The target is acylphosphatase: MINYHLLVAGRVQGVGFRWATLEIANELGLVGWVKNRADGQVEIVVQGQHAAVRTFLKRIQAGPNRWAQVDRVQVKQENLADFADFSIREGF

The starting binder is a nanobody, numbered sequentially rather than by an antibody scheme: QWQLVESGGGLVQAGGSLRLSCTASGFTVSDYVMGWYRQTAGNEREWVAFIFLSGTTVYADSVKGRFTISRDNAKNTVYLQMNSLKPEDTAVYYCAAHDYFDPDNDYYWGQGTPVTVSS

Predicted complex (target, then binder):
Amino acid sequence: MINYHLLVAGRVQGVGFRWATLEIANELGLVGWVKNRADGQVEIVVQGQHAAVRTFLKRIQAGPNRWAQVDRVQVKQENLADFADFSIREGF
Amino acid sequence: QWQLVESGGGLVQAGGSLRLSCTASGFTVSDYVMGWYRQTAGNEREWVAFIFLSGTTVYADSVKGRFTISRDNAKNTVYLQMNSLKPEDTAVYYCAAHDYFDPDNDYYWGQGTPVTVSS
Repeated sequence: MINYHLLVAGRVQGVGFRWATLEIANELGLVGWVKNRADGQVEIVVQGQHAAVRTFLKRIQAGPNRWAQVDRVQVKQENLADFADFSIREGF
Repeated sequence: QWQLVESGGGLVQAGGSLRLSCTASGFTVSDYVMGWYRQTAGNEREWVAFIFLSGTTVYADSVKGRFTISRDNAKNTVYLQMNSLKPEDTAVYYCAAHDYFDPDNDYYWGQGTPVTVSS
């Protein structure tokens, strides 16, 4: 089990990024959340099995859908937290 | 103009099944992320399942393997098949439509259909 805190920069807001992220996290059995930041970045906390989290990161870096363009992903390892699912914050 | 109408709720014994329907008018269900939510008394509304424009589905962990969301584009209708029901599934179930590009944008919501699962 590992927890990554991600800050994602690029053309990442208003392009379906948060729904695409939830879809990928659900597919990979991961928990955490995704939200838009006021500075134009997308912020993600993702937790789960190490191999699945690595796959998730690769999918985010490549752009989680065809409309997003990811220029940079800042990664920080955090302590494990209690999550029941993967959710969109600032909505669902 | 735009409307979602849920139906199919009711009283069912634990272990039983129900199928909820959500029919849209004024917009096409395949253009939106369609979802089912539920709300118990005194609690916030929680998501249950989504079906994406592509037809891909996602589920909350509490219902995985028991509930199935599906879509019939010819009838402009989204379904929630609920199997192996438990008393903790008792809630008012709501259908919703979300903009794919902005999940915070205006949601179209139904009035809700109550489901009671008795032991």

All structures and changes in binding below are computed predictions, and none has been checked by measurement.

## Variant 1: Phe52Leu and Asp104Asn

The prediction is that Phe52Leu with Asp104Asn greatly weakens binding relative to the starting design, which serves as the reference. There, Phe52 in CDR2 rests against the target's Trp19 and Glu23, and Asp104 in CDR3 forms a salt bridge with the target's Arg18. The variant has no reliable modelled complex, so we can only infer that giving up an aromatic ring and a negative charge undermines those contacts.

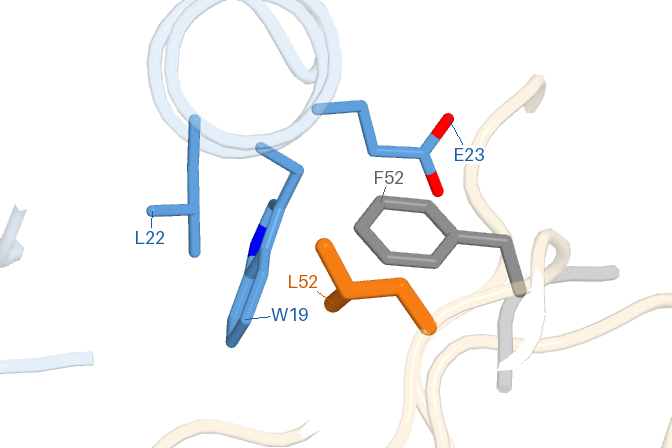
Phe52Leu, with the old side chain in gray, the new one in orange, and target residues Trp19, Leu22 and Glu23 in blue. The close-ups each come from a single predicted structure, whose polar contacts are dashed; some don't hold up in repeat predictions, and the text doesn't count them.

## Variant 2: Val33Thr and Pro103Val

With Val33Thr and Pro103Val, the binder's predicted hold on the target is much weaker. Val33 in CDR1 touches the target's Trp19, and Pro103 in CDR3 fits against its Arg18, Trp19 and Ile88. The new contacts are uncertain, but threonine brings a hydroxyl to a nonpolar contact, and valine lacks the ring with which proline restrains a loop. Neither mutation is kept.

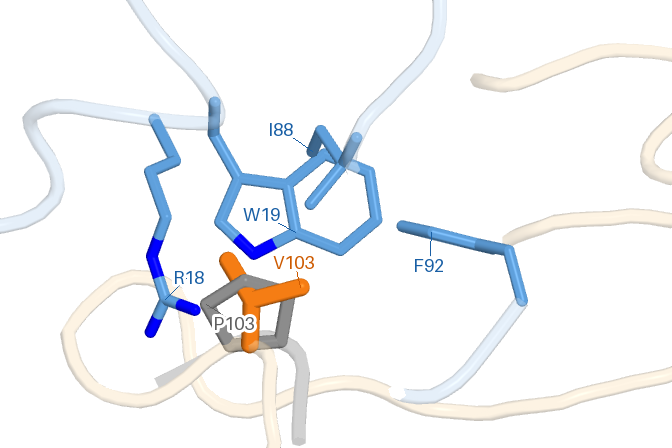
Pro103Val beside target residues Arg18, Trp19, Ile88 and Phe92.

## Variant 3: Tyr100His and Tyr107Thr

The CDR3 substitutions Tyr100His and Tyr107Thr enhance predicted affinity, and this variant becomes the reference. Tyr100 lies against the target's Gly16, Trp19 and Trp67 and hydrogen bonds to its Asn65, whereas histidine only grazes Gly16 and Trp19. Tyr107 brushes the target's Gly91 and Phe92, while threonine makes no lasting contact. The binder's Val58 also loses touch with the target's Leu22. These thinner contacts do not explain the gain, and neither mutation can be credited alone.

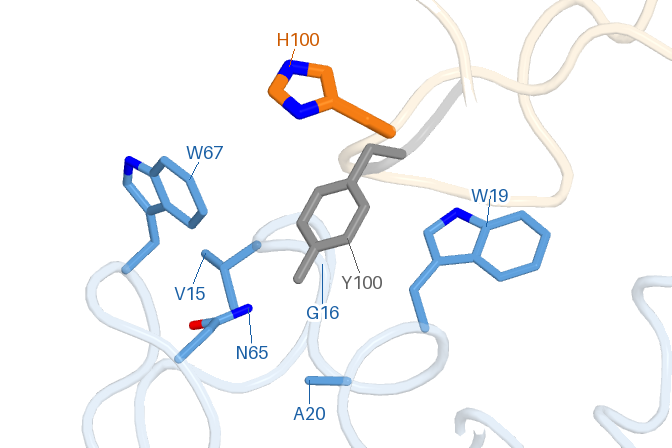
Tyr100His near target residues Gly16, Trp19, Asn65 and Trp67.

## Variant 4: Thr56Ser and Pro103Ala

For Thr56Ser with Pro103Ala, the predicted outcome is a large loss of affinity. In the reference, Thr56 in CDR2 leans on the target's Glu23, and Pro103 meets its Arg18, Trp19 and Ile88. The variant cannot be placed with confidence. Serine preserves the hydroxyl, while alanine gives up both surface and rigidity, making the proline's removal the likelier cause.

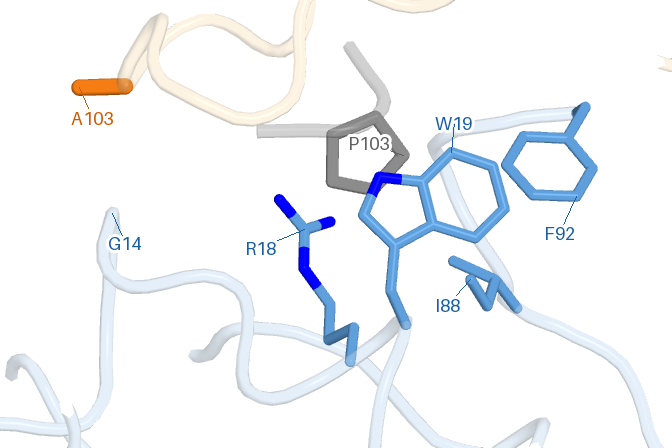
Pro103Ala, overlaid on the reference pose, near target residues Arg18, Trp19 and Ile88.

## Variant 5: Phe101Arg and Asp104Ser

Computed against the reference, Phe101Arg with Asp104Ser is strongly negative for binding. Phe101 in CDR3 contacts the target's Val15 and Trp67 and shares a backbone hydrogen bond with its Gly16. Asp104 pairs with the target's Arg18 and bonds to the backbone of its Gly91. No dependable structure emerges, but adding a positive charge while removing a negative one plausibly suits a loop near Arg18 poorly.

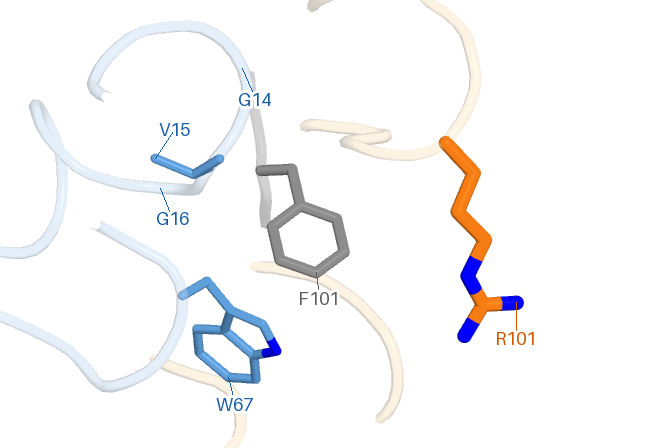
Phe101Arg, overlaid on the reference pose, with target residues Gly14, Val15, Gly16 and Trp67.

## Variant 6: Thr57Ala and Phe101Asp

Introduced into the reference, Thr57Ala and Phe101Asp produce a large loss in predicted binding. Thr57 in CDR2 only skims the target's Asn26, so it has little direct contact to lose. Aspartate at 101 would put a charge beside the target's nonpolar Val15 and Trp67, where shedding its water could be costly. This remains an inference, since the variant's position is unresolved.

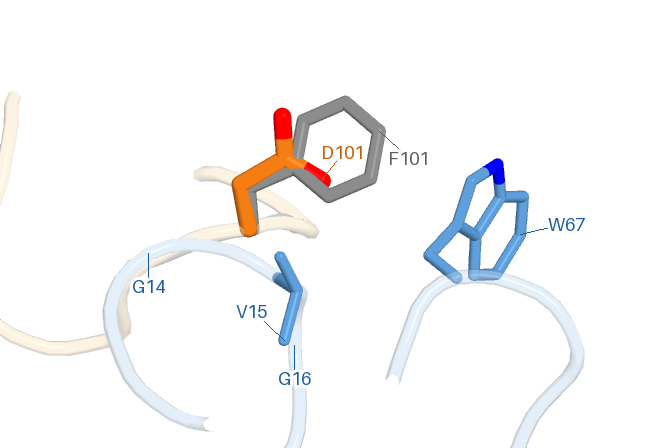
Phe101Asp beside target residues Gly14, Val15, Gly16 and Trp67.

## Variant 7: Thr56Ser and Phe101Arg

The expectation is that Thr56Ser with Phe101Arg leaves binding about unchanged, so the reference stays. Ser56 hydrogen bonds to the target's Glu23, where threonine simply rests against it. Arg101 keeps the backbone bond to the target's Gly16 but loses the ring's contacts with Val15 and Trp67. A gain may offset a loss, or both may be minor. Tolerance of this pair casts suspicion on Pro103Ala in variant 4 and Asp104Ser in variant 5.

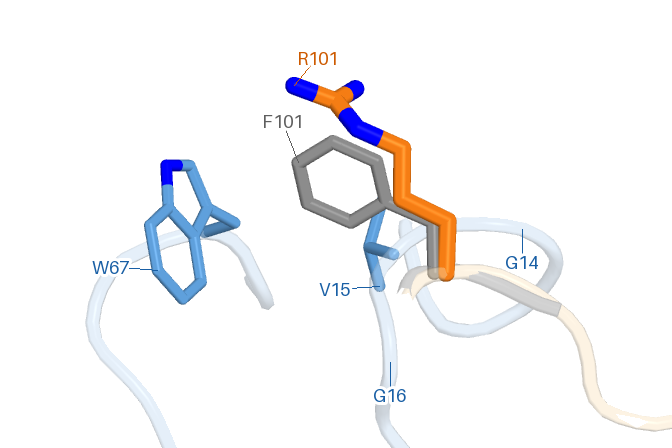
Phe101Arg near target residues Gly14, Val15, Gly16 and Trp67.

## Variant 8: Val58Leu and Asp104Gly

With Val58Leu and Asp104Gly, the binder's modelled hold is weaker. In CDR2, leucine keeps valine's contact with the target's Asn26 but trades Glu23 for Leu22. Gly104 loses the salt bridge and the bond to the target's Gly91, scarcely reaching its Arg18 and Glu90. The binder's Trp47 also leaves the target's Leu22, and the binder's Tyr59 loses a backbone hydrogen bond to Asn26, so either site could contribute.

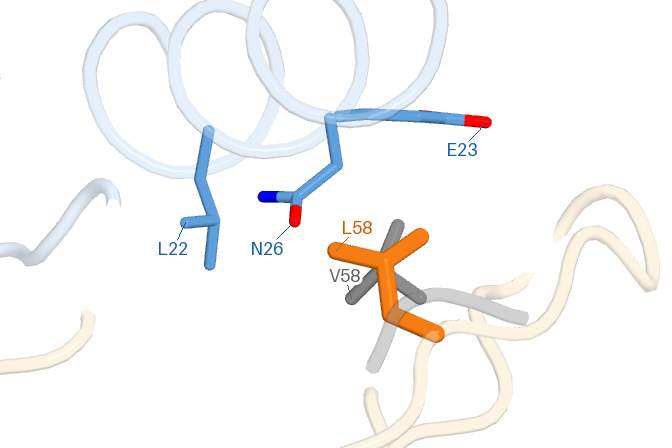
Val58Leu beside target residues Leu22, Glu23 and Asn26.

## Variant 9: Asp99Phe and Pro103Glu

The Asp99Phe and Pro103Glu substitutions sharply reduce predicted affinity. Asp99 in CDR3 makes a backbone hydrogen bond to the target's Trp19, which Pro103 also touches. Phenylalanine could in principle keep that bond, but its bulk, combined with a flexible glutamate in place of proline, may reshape the loop. There is no trustworthy complex to confirm this.

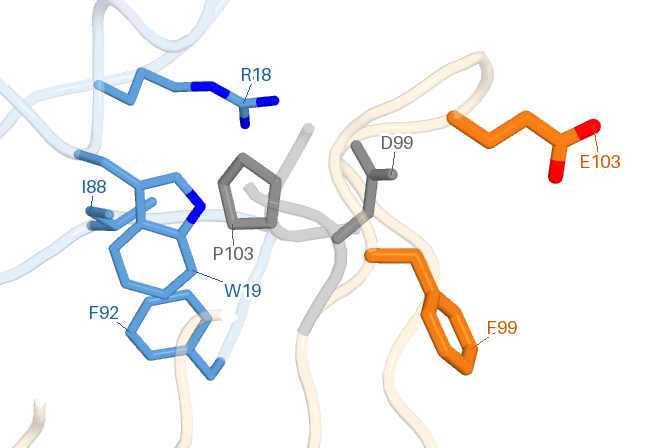
Asp99Phe and Pro103Glu, overlaid on the reference pose, with target residues Arg18, Trp19, Ile88 and Phe92.

## Variant 10: His98Trp and Pro103Ala

For His98Trp with Pro103Ala, the computed outcome is a steep loss of affinity. His98 in CDR3 and Pro103 both lie against the target's Trp19, and their replacements' contacts cannot be assigned. Tryptophan may crowd the site, although the repeated losses with Pro103 mutations suggest that alanine could be enough.

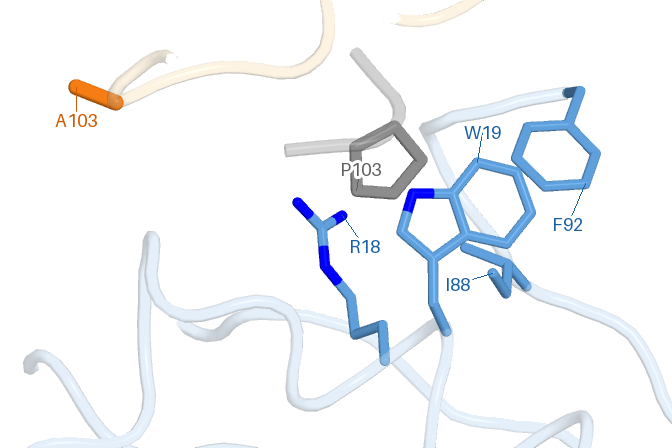
Pro103Ala, superimposed on the reference pose, beside target residues Arg18, Trp19, Ile88 and Phe92.

## Variant 11: His98Ala and Asp104His

Compared with the reference, His98Ala with Asp104His is computed to be very unfavorable for binding. Alanine removes the ring that meets the target's Trp19, and histidine at 104 offers no negative charge to the target's Arg18. Both could matter, though the model settles on no clear arrangement.

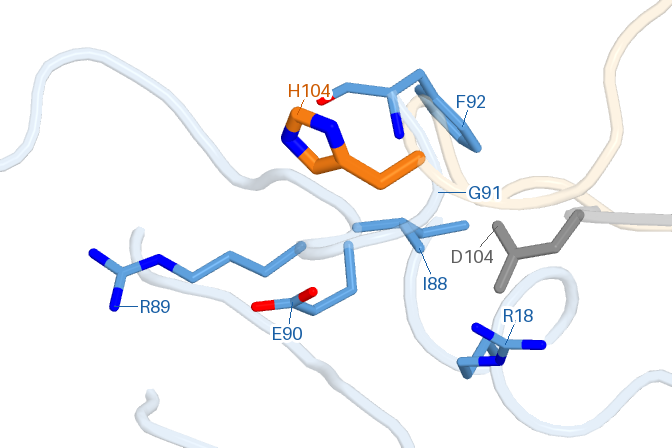
Asp104His, overlaid on the reference pose, near target residues Arg18, Glu90 and Gly91.

## Variant 12: Phe52Tyr and Phe101His

Placed in the reference, Phe52Tyr and Phe101His produce a large drop in modelled binding. Tyrosine adds a hydroxyl to a ring seated against the target's Trp19 and Glu23, while histidine offers a smaller, more polar ring to its Val15 and Trp67. With no convincing pose, the cause stays open, but keeping both positions aromatic is evidently not sufficient.

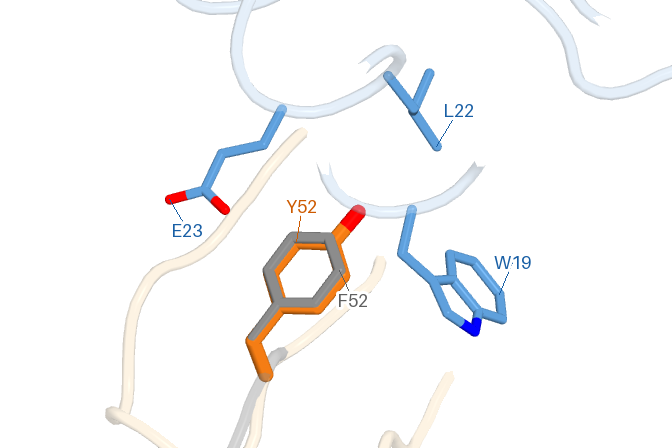
Phe52Tyr, overlaid on the reference pose, with target residues Trp19, Leu22 and Glu23.

## Variant 13: Asp102Asn and Asp104Ala

The prediction is that Asp102Asn with Asp104Ala weakens binding severely. Both CDR3 aspartates form salt bridges with the target's Arg18 in the reference. The variant's geometry is uncertain, but neither replacement is charged, so losing the attraction to that arginine is the simplest explanation.

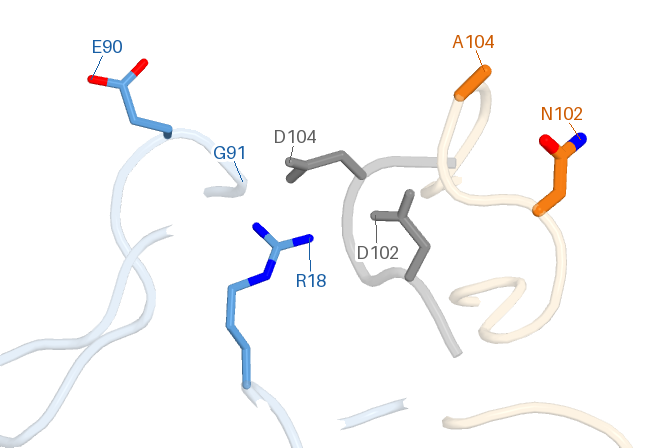
Asp102Asn and Asp104Ala, overlaid on the reference pose, near target residues Arg18, Glu90 and Gly91.

## Variant 14: Thr56Ser and His100Tyr

With Thr56Ser and His100Tyr, the binder's predicted hold is much stronger. This variant becomes the reference, carrying Tyr107Thr along. Where histidine makes only glancing contact, the restored tyrosine spreads across the target's Gly16, Trp19 and Trp67 and hydrogen bonds to its Asn65. Ser56 replaces threonine's packing against the target's Glu23 with a hydrogen bond.

The gain comes although the binder's Trp47, Val58 and Tyr59 lose contacts with the target's Leu22, Glu23 and Asn26, respectively. Tyrosine's broad ring and long reach are an appealing explanation, but variant 3 improves while losing them, so their benefit cannot be separated from the accompanying mutations.

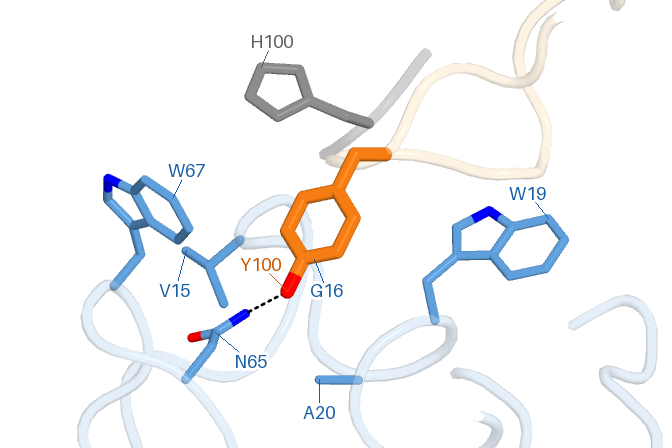
His100Tyr among target residues Gly16, Trp19, Asn65 and Trp67.

## Variant 15: Phe101Tyr and Asp104Asn

The Phe101Tyr and Asp104Asn substitutions greatly reduce computed affinity relative to the new reference. Tyr101 still touches the target's Val15 but loses Trp67 and the backbone bond to Gly16. Asn104 hardly reaches the target's Arg18, and the binder's Asp102 loses its salt bridge too. The binder's Asp99 also loses its bond to Trp19, and Tyr100 its contact with Trp67. New contacts from the binder's Trp47, Val58 and Tyr59 do not make up for what looks like a disturbance across CDR3.

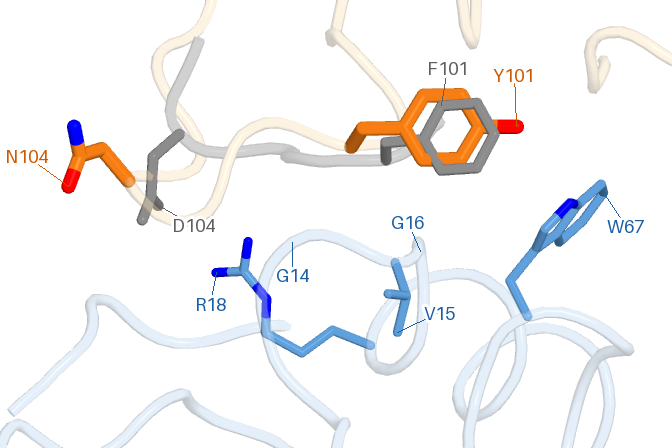
Phe101Tyr and Asp104Asn with target residues Val15, Gly16, Arg18 and Trp67.

## Variant 16: Phe52Tyr and Asp102Glu

For Phe52Tyr with Asp102Glu, the predicted result is a major loss of affinity. Glutamate retains the charge that pairs with the target's Arg18 but extends it by one carbon, and tyrosine again adds a hydroxyl near the target's Trp19 and Glu23. The new contacts are unknown, yet such modest changes suggest that at least one site needs a precise fit.

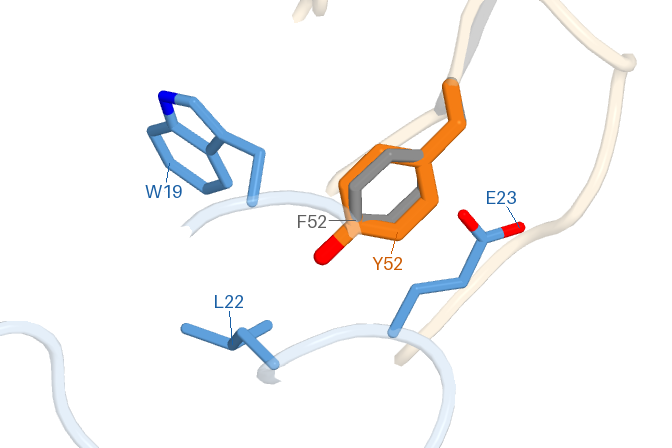
Phe52Tyr, superimposed on the reference pose, beside target residues Trp19, Leu22 and Glu23.

## Variant 17: Phe52Gly and Asp104Pro

Computed against the reference, Phe52Gly with Asp104Pro is heavily negative for binding. Glycine removes the whole side chain that meets the target's Trp19 and Glu23. Proline cannot form a salt bridge with the target's Arg18 and may also distort CDR3, though no credible complex is available to show it.

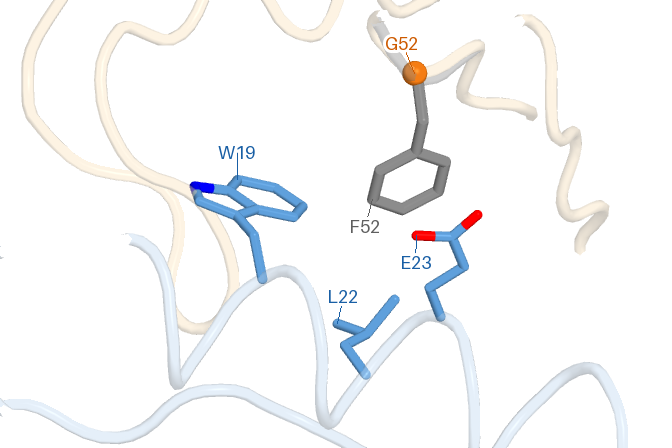
Phe52Gly, overlaid on the reference pose, near target residues Trp19, Leu22 and Glu23.

## Variant 18: Val58Ile and Tyr100Thr

Introduced into the reference, Val58Ile and Tyr100Thr produce a large loss in expected binding. Ile58 adds the target's Leu22 to valine's contact with Asn26. Thr100 touches the target's Trp19 and bonds to its Gly16 backbone, but loses tyrosine's contacts with Trp67 and Asn65.

Nearby, the binder's Asp99 and Phe101 lose their backbone hydrogen bonds, and Asp102 exchanges its salt bridge to the target's Arg18 for a backbone bond. The binder's Phe52 and Ser54 gain contacts with the target's Leu22 and Glu23, respectively, but the CDR3 losses appear to outweigh them.

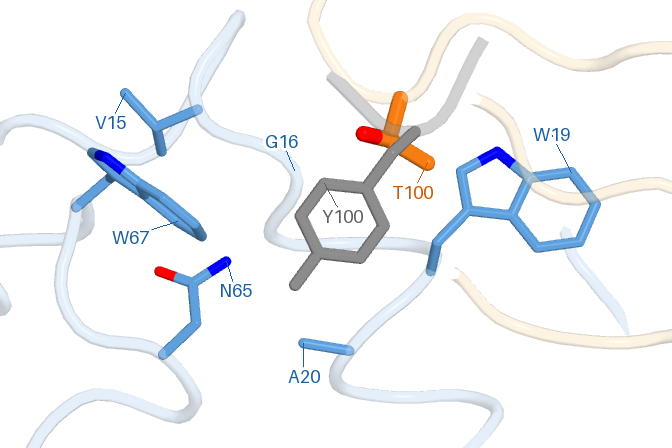
Tyr100Thr near target residues Gly16, Trp19, Asn65 and Trp67.

## What the target asks of a binder

The best design by predicted binding is variant 14, which differs from the start by Thr56Ser and Tyr107Thr and ranks far above it: QWQLVESGGGLVQAGGSLRLSCTASGFTVSDYVMGWYRQTAGNEREWVAFIFLSGSTVYADSVKGRFTISRDNAKNTVYLQMNSLKPEDTAVYYCAAHDYFDPDNDTYWGQGTPVTVSS

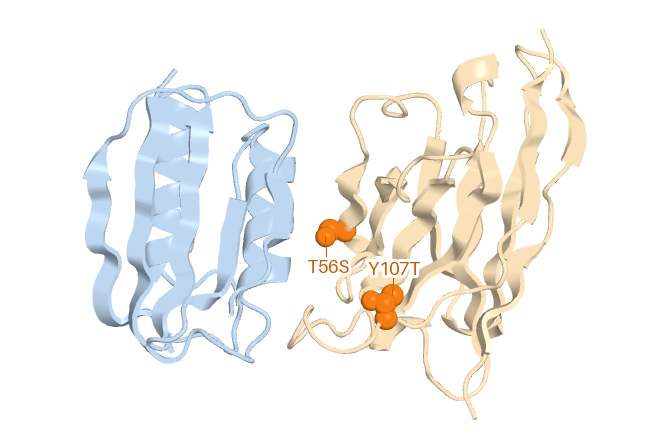
The final complex, with the target in pale blue, the binder in pale orange, and the side chains from Thr56Ser and Tyr107Thr as orange spheres.

The predictions favor a binder that surrounds the target's Trp19, here with Val33, Phe50, Phe52, His98, Tyr100 and Pro103, plus a backbone hydrogen bond from Asp99. They also favor short acidic side chains at binder positions 102 and 104, facing the target's Arg18. In the best design, tyrosine at 100 reaches the target's Trp67 and Asn65, phenylalanine at 101 covers its Val15 and Trp67, and a small hydroxyl side chain at 56 bonds to its Glu23. Position 101 accepts arginine alongside Ser56, and position 107 appears not to need a ring.

The predictions disfavor variants that remove either Arg18-facing charge, replace Pro103, or alter the rings of Phe52 or His98, even where the swap looks conservative. Because every variant changes two residues, these preferences are best supported at Phe52, Pro103 and Asp104, where predicted losses recur with several different partner mutations.